User: The target is the Fe-S cluster assembly iron-binding protein IscA from Micromonosporaceae.

Target sequence: MLMLTDPAVTAVRNLTHQPNAPEGAGLRIATDPTRGALTLTVTPAPWTGDAVIDTEGARLFLDAEAATMLDDKALDVATDAEGRMEFRVGEQPV

Starting minibinder sequence: SLQAQEIYLYLDGIRVFFQIFFYEDEKGNFIYLGSFEAIVNDKTDIKAVMKEALAWGKEQAKKYLEEKAAQ

Modelled complex:
Amino acid sequence: MLMLTDPAVTAVRNLTHQPNAPEGAGLRIATDPTRGALTLTVTPAPWTGDAVIDTEGARLFLDAEAATMLDDKALDVATDAEGRMEFRVGEQPV
Amino acid sequence: SLQAQEIYLYLDGIRVFFQIFFYEDEKGNFIYLGSFEAIVNDKTDIKAVMKEALAWGKEQAKKYLEEKAAQ
């Protein structure tokens, strides 16, 4: 199962916890086979068949391929002084 | 007003630029408009990508406002 670092939990919560946002909103990670890359969107609920990860209110919705790809990974993030977020996928810590 | 959050994702040597757009209404609500994405690398003209992203985001805001006005 994909693990979120503490900074990643905060970042995902900030992206999805907007004023008057749906209570179940989350960051959706999906595969784009035409580009060979992952996509990120904010959705009010998971799509049918998504894997759902909820770490302390940080909700991730993963399509089936993304869930498999990220199962043994960790999601980390660094946010710079300008508010730019850089997510990095790496190995889970011991 | 149009708002954006700039995000990069790095996985397996591939870096993707995202810009997530929201519309902030007069009550302070944020409405998700969509995400612009592009694969980027050391040779990418990032200023051009950001300009394209902003143009795309503005078009999404225009469509949202037109749809809202038609209700």

Advisor: All structures and effects on binding described here are computed by a model rather than measured.

User: The first trial changes the binder with F30E and Y32V. What happens?

Advisor: F30 rests against the target's Q18 and P19, and Y32 against its V42. The pair is predicted to be neutral, so the starting design remains the parent. V32 still reaches V42, while E30 keeps Q18 but loses P19. Elsewhere, binder I20 gains target T41, and binder Q5 and E6 lose contacts with target G83 and M85. Neither aromatic ring appears essential here.

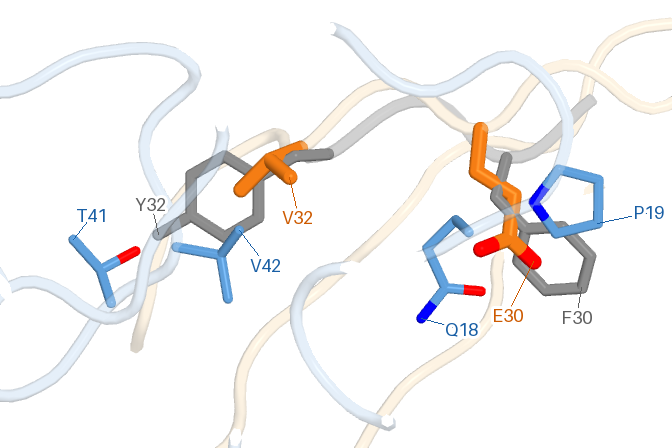
F30E and Y32V are shown by target Q18, P19, T41 and V42, with old side chains gray, new ones orange and target residues blue. These views use one predicted model apiece and draw its polar contacts as dashes; some don't hold up in repeat predictions, and the text doesn't count them.

User: What about E6F with F30V?

Advisor: E6, in the binder's first strand, touches target R84 and pairs its backbone with M85, while F30 lies on the target's Q18 and P19 loop. The calculation strongly disfavors this variant, and it cannot be placed reliably on the target. Since position 30 tolerates glutamate, losing the acidic E6 beside an arginine is a plausible cause, though neither change is isolated.

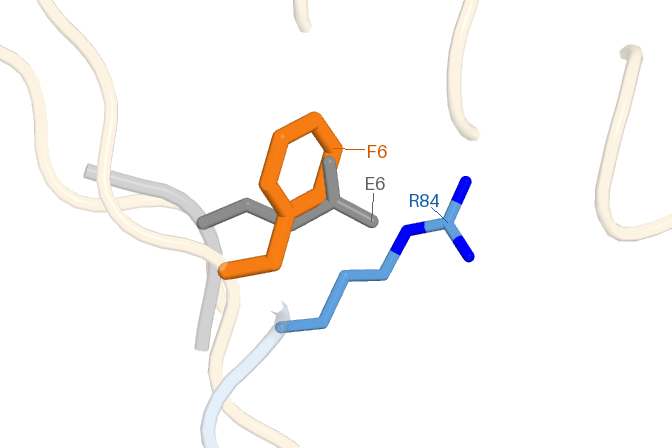
E6F is shown beside target R84.

User: How do L11Q and V16Q fare?

Advisor: L11 contacts target L38 and V89, and V16, in the second strand, only grazes target A37 and L38. Predicted affinity increases, and this becomes the parent. Q11 keeps both contacts, while Q16 settles against A37 and hydrogen-bonds to the L38 backbone, although binder F22 loses target Q18. The longer, polar side chain at 16 may help by reaching an exposed backbone group, but the credit belongs to the pair.

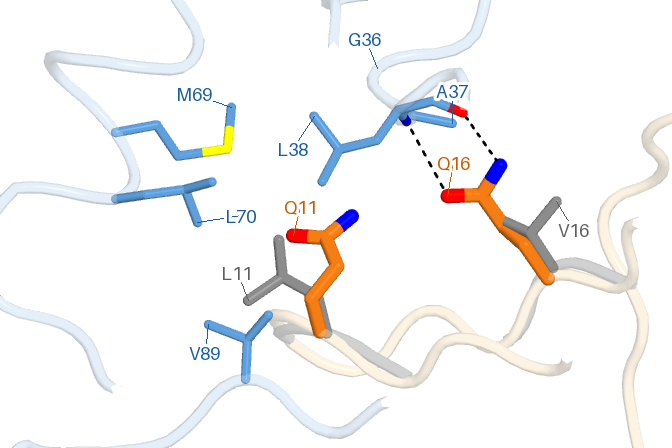
L11Q and V16Q appear with target A37, L38, M69 and V89.

User: And F18M together with F30N?

Advisor: F18, in the second strand, lies across target T39 and L40, and F30 meets target Q18 and P19. This variant is predicted to bind far more weakly. No dependable arrangement emerges to explain why, but removing two rings plausibly takes away too much nonpolar surface.

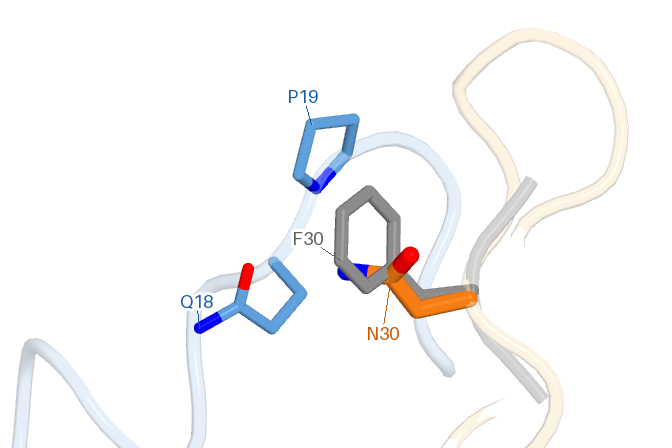
F30N is overlaid on the parent's pose near target Q18 and P19.

User: What does L9P do alone?

Advisor: L9 touches target L38 and F87, between two binder residues that pair with the target's backbone. The change is predicted to be highly deleterious, and the model finds no convincing complex. Proline lacks a backbone NH and fits poorly within a strand, so it probably disrupts that pairing as well as removing leucine's packing.

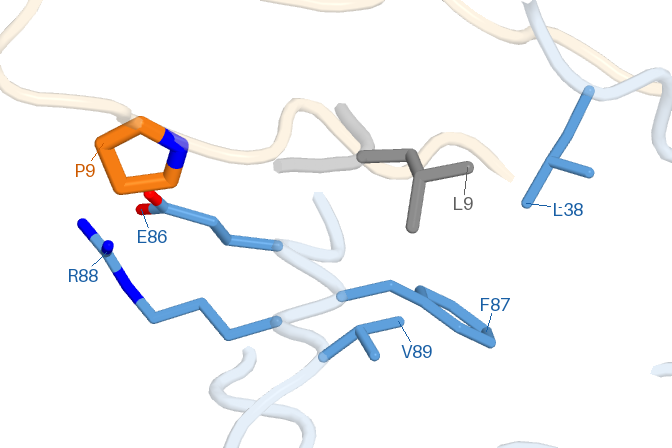
L9P is laid onto the parent's pose beside target L38, F87 and V89.

User: Suppose I7M is combined with I39E?

Advisor: I7 sits among target L15, M85 and F87, while I39, in the third strand, touches target R35 and A37. Predicted affinity decreases, so the parent stays. M7 keeps its neighbors and adds target L40, and binder I20 gains target T41, but E39 makes no lasting contact. The lost packing at 39 or methionine's flexibility may outweigh those additions.

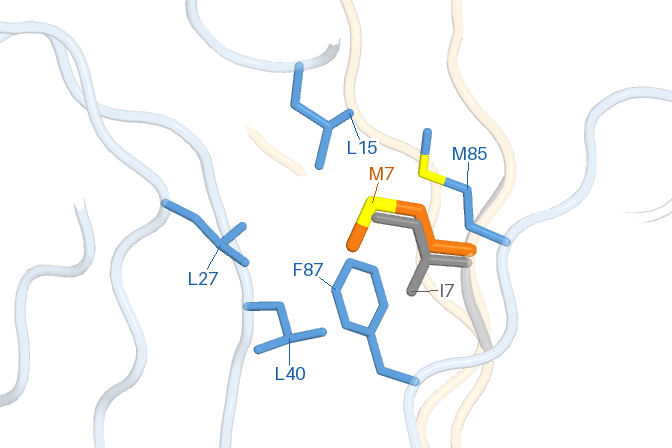
I7M is shown among target L15, L40, M85 and F87.

User: What comes of I14L and G28W?

Advisor: Both sit at the fringe, with I14 brushing target G36 and G28 skimming target P19 and N20. The pair is heavily disfavored by the calculation, and its position on the target is uncertain. Tryptophan may crowd the target loop or strain a backbone shape that suits glycine, though I14L could contribute.

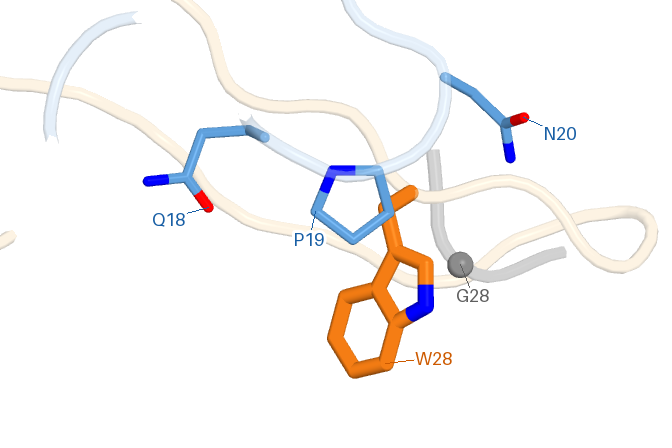
G28W is superimposed on the parent's pose by target Q18, P19 and N20.

User: How about I7M with S35F?

Advisor: I7 contacts target L15, M85 and F87, and S35, in the third strand, hydrogen-bonds to target T41 and the L40 backbone. The variant is predicted to bind much worse, with no trustworthy placement. The other trial containing M7 retains an interface, which casts suspicion on S35F. It replaces a small hydrogen-bonding group with a bulky ring.

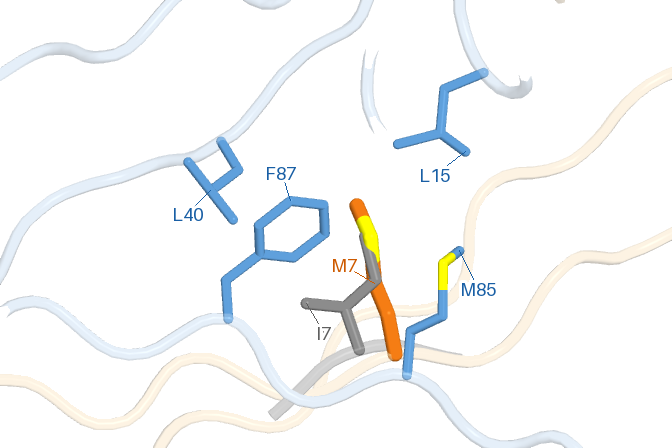
I7M appears with target L15, L40, M85 and F87.

User: What if I7Y comes with Y8V?

Advisor: I7 occupies that same nonpolar patch, while Y8 touches target E86 and pairs its backbone with M85 and F87. Predicted affinity decreases sharply, and the bound arrangement is unresolved. Tyrosine may be too large and polar for position 7, and valine would cover less of the target strand at 8.

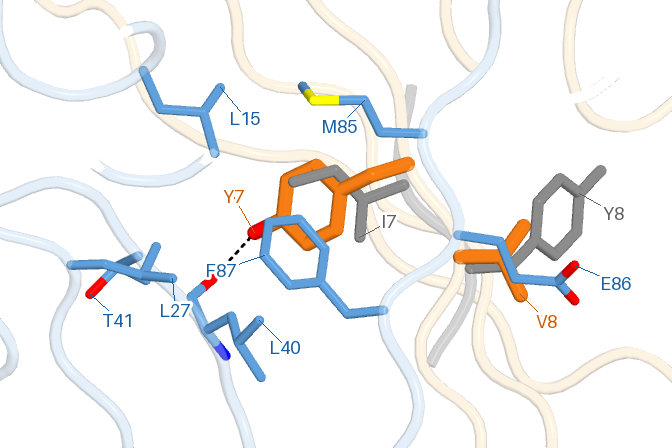
I7Y and Y8V are drawn with target L15, L40, M85, E86 and F87.

User: And L9P paired with F18H?

Advisor: L9 lies against target L38 and F87, and F18 against target T39 and L40. The calculation strongly disfavors the pair and yields no reliable complex. L9P does comparable damage alone, so this says little about histidine at 18.

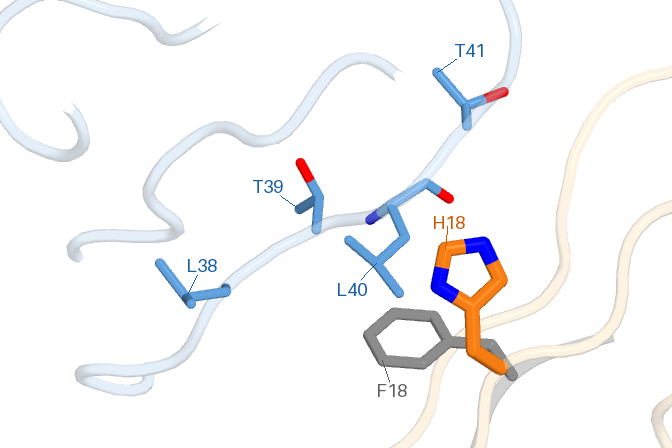
F18H is placed on the parent's pose alongside target L38, T39, L40 and T41.

User: What is the effect of Q5V and Q16Y?

Advisor: Q5 touches target L15 and M85 and hydrogen-bonds to the G83 backbone. Q16 touches target A37 and bonds to the L38 backbone. This variant is predicted to bind more weakly and is not kept. V5 preserves the packing but loses the hydrogen bond, whereas Y16 keeps its bond and adds packing with L38. Binder I7 and F30 gain contacts with target L40 and N20, respectively, while binder I39 loses target R35. The missing bond at 5 is one possible cause.

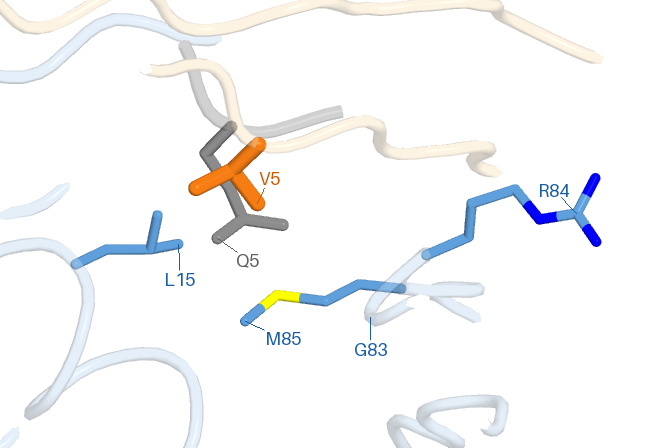
Q5V is shown near target L15, G83, R84 and M85.

User: How does G28L fare by itself?

Advisor: G28 makes only glancing contact with target P19 and N20. Leucine is predicted to be severely deleterious, leaving no well-defined complex. This isolates position 28 and agrees with the tryptophan trial, suggesting a need for glycine's small size or backbone freedom.

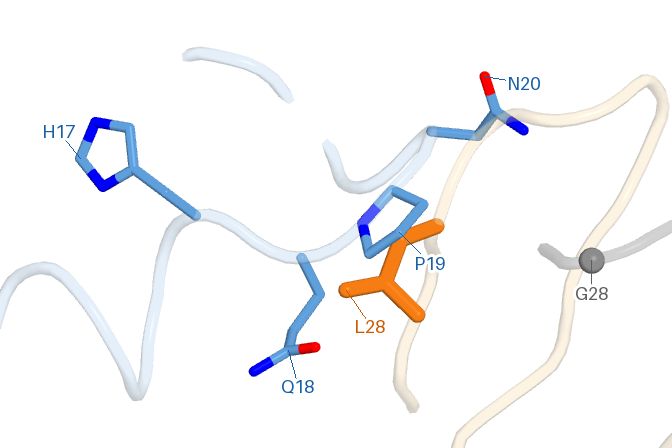
G28L is overlaid on the parent's pose beside target H17, Q18, P19 and N20.

User: What about I7V and E37P?

Advisor: I7 meets target L15, M85 and F87, while E37, in the third strand, sits near the similarly charged target D32. The variant is predicted to bind more tightly and becomes the parent. V7 retains L15 and F87, and P37 rests against target R35, which now hydrogen-bonds to binder Q16 and loses binder I39. Binder Y10 and I20 also gain target E86 and T41, respectively. Relief of charge repulsion is a likely contributor, though valine may help too.

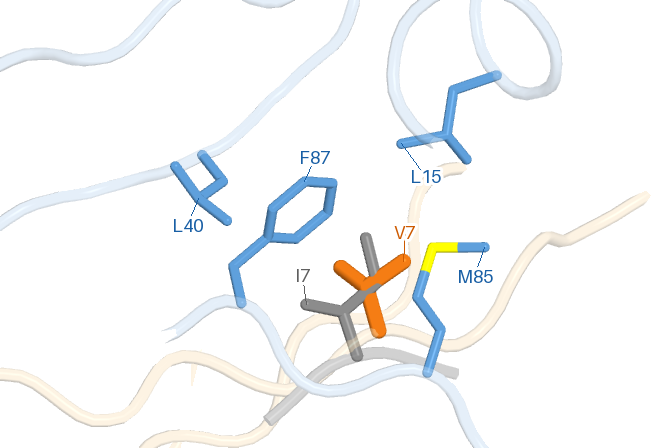
I7V is drawn among target L15, L40, M85 and F87.

User: What happens with Q19R and G34F?

Advisor: Q19 has no persistent target contact, and G34 only just reaches target T41. Predicted affinity decreases greatly. R19 still makes no steady contact and F34 hardly meets T41, while binder F22 and F30 gain target V42 and A21, respectively. These contacts do not explain the result.

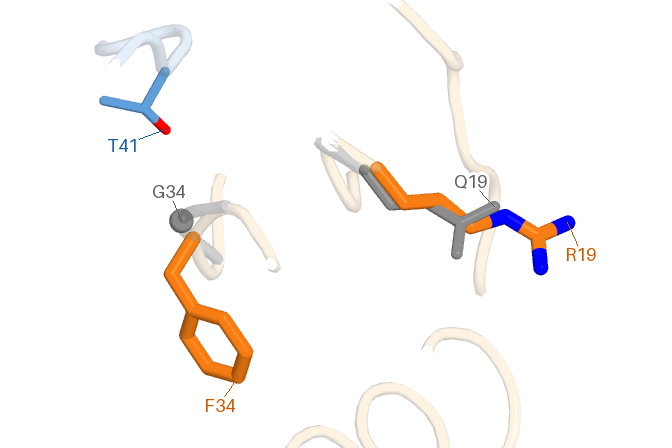
G34F and Q19R are shown with target T41.

User: And Y32P alone?

Advisor: In this parent, Y32 leans on target P22 and V42. The change is predicted to be beneficial and is carried forward. P32 keeps V42 and trades P22 for target P44, while binder F22 gains target Q18 and V42. Valine here, alongside F30E, gives no gain, so proline's shape or rigidity may matter more than simply being smaller.

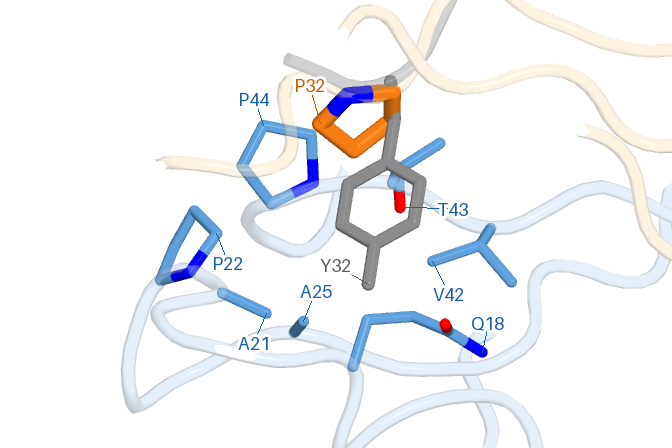
Y32P appears with target Q18, P22, V42 and P44.

User: How do Y8F and P37E fare?

Advisor: Y8 touches target R84 and E86 and pairs with the M85 and F87 backbone, while P37 contacts target R35. The variant is predicted to bind worse, so the parent stands. F8 keeps the same contacts, but E37 again approaches target D32. Binder Q16 loses its bond to R35 and binder P32 loses target P44, although binder S35 and M50 gain target T41 and R84, respectively. Renewed repulsion seems likelier than the missing hydroxyl to be responsible.

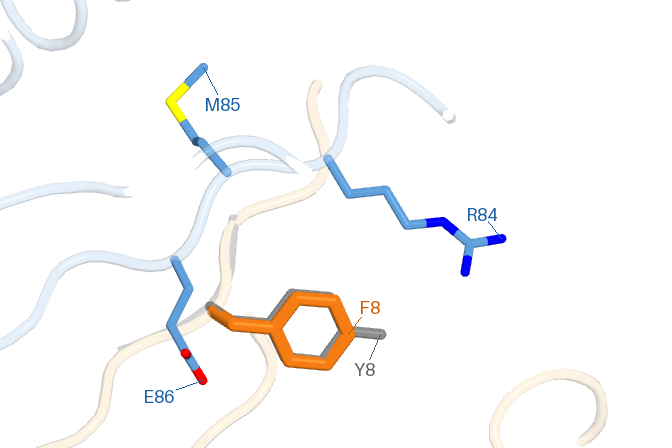
Y8F is shown against target R84, M85 and E86.

User: Which design ranks best overall?

Advisor: The one carrying I7V, L11Q, V16Q, Y32P and E37P, which is predicted to bind far better than the start.

Its sequence: SLQAQEVYLYQDGIRQFFQIFFYEDEKGNFIPLGSFPAIVNDKTDIKAVMKEALAWGKEQAKKYLEEKAAQ

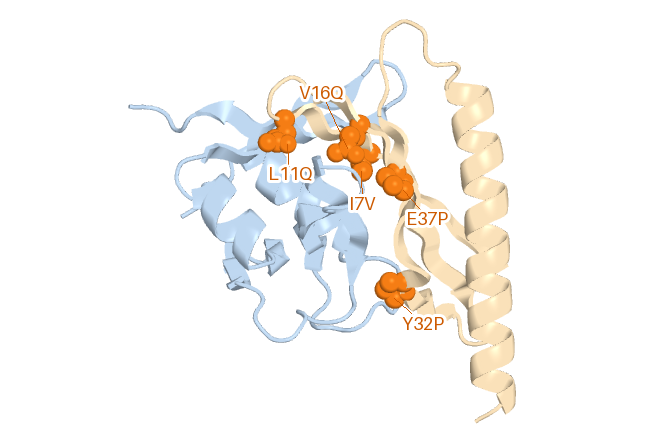
The whole final complex shows the target in pale blue and the binder in pale orange, with side chains that differ from the start as orange spheres.

User: What does this target want from a binder?

Advisor: The predictions favor a first strand whose Y8 and Y10 pair with the backbone of target M85, F87 and V89. Binder V7 and L9 supply aliphatic side chains for the patch around target L15, L38, L40 and F87. Binder F18, I20 and F22 extend the nonpolar cover toward target V42, where proline at binder position 32 is favored.

Around this core, the preferred design is polar. Binder R15 forms a salt bridge with target E86, and binder Q16 and S35 hydrogen-bond to the backbone of target L38 and L40. Glutamine suits binder positions 5 and 11, and uncharged proline suits 37.

The calculation most clearly disfavors proline at binder position 9 and bulk in place of G28. Paired changes also argue, less directly, against an acid near target D32, larger side chains at binder positions 7, 34 and 35, and giving up the ring of F18.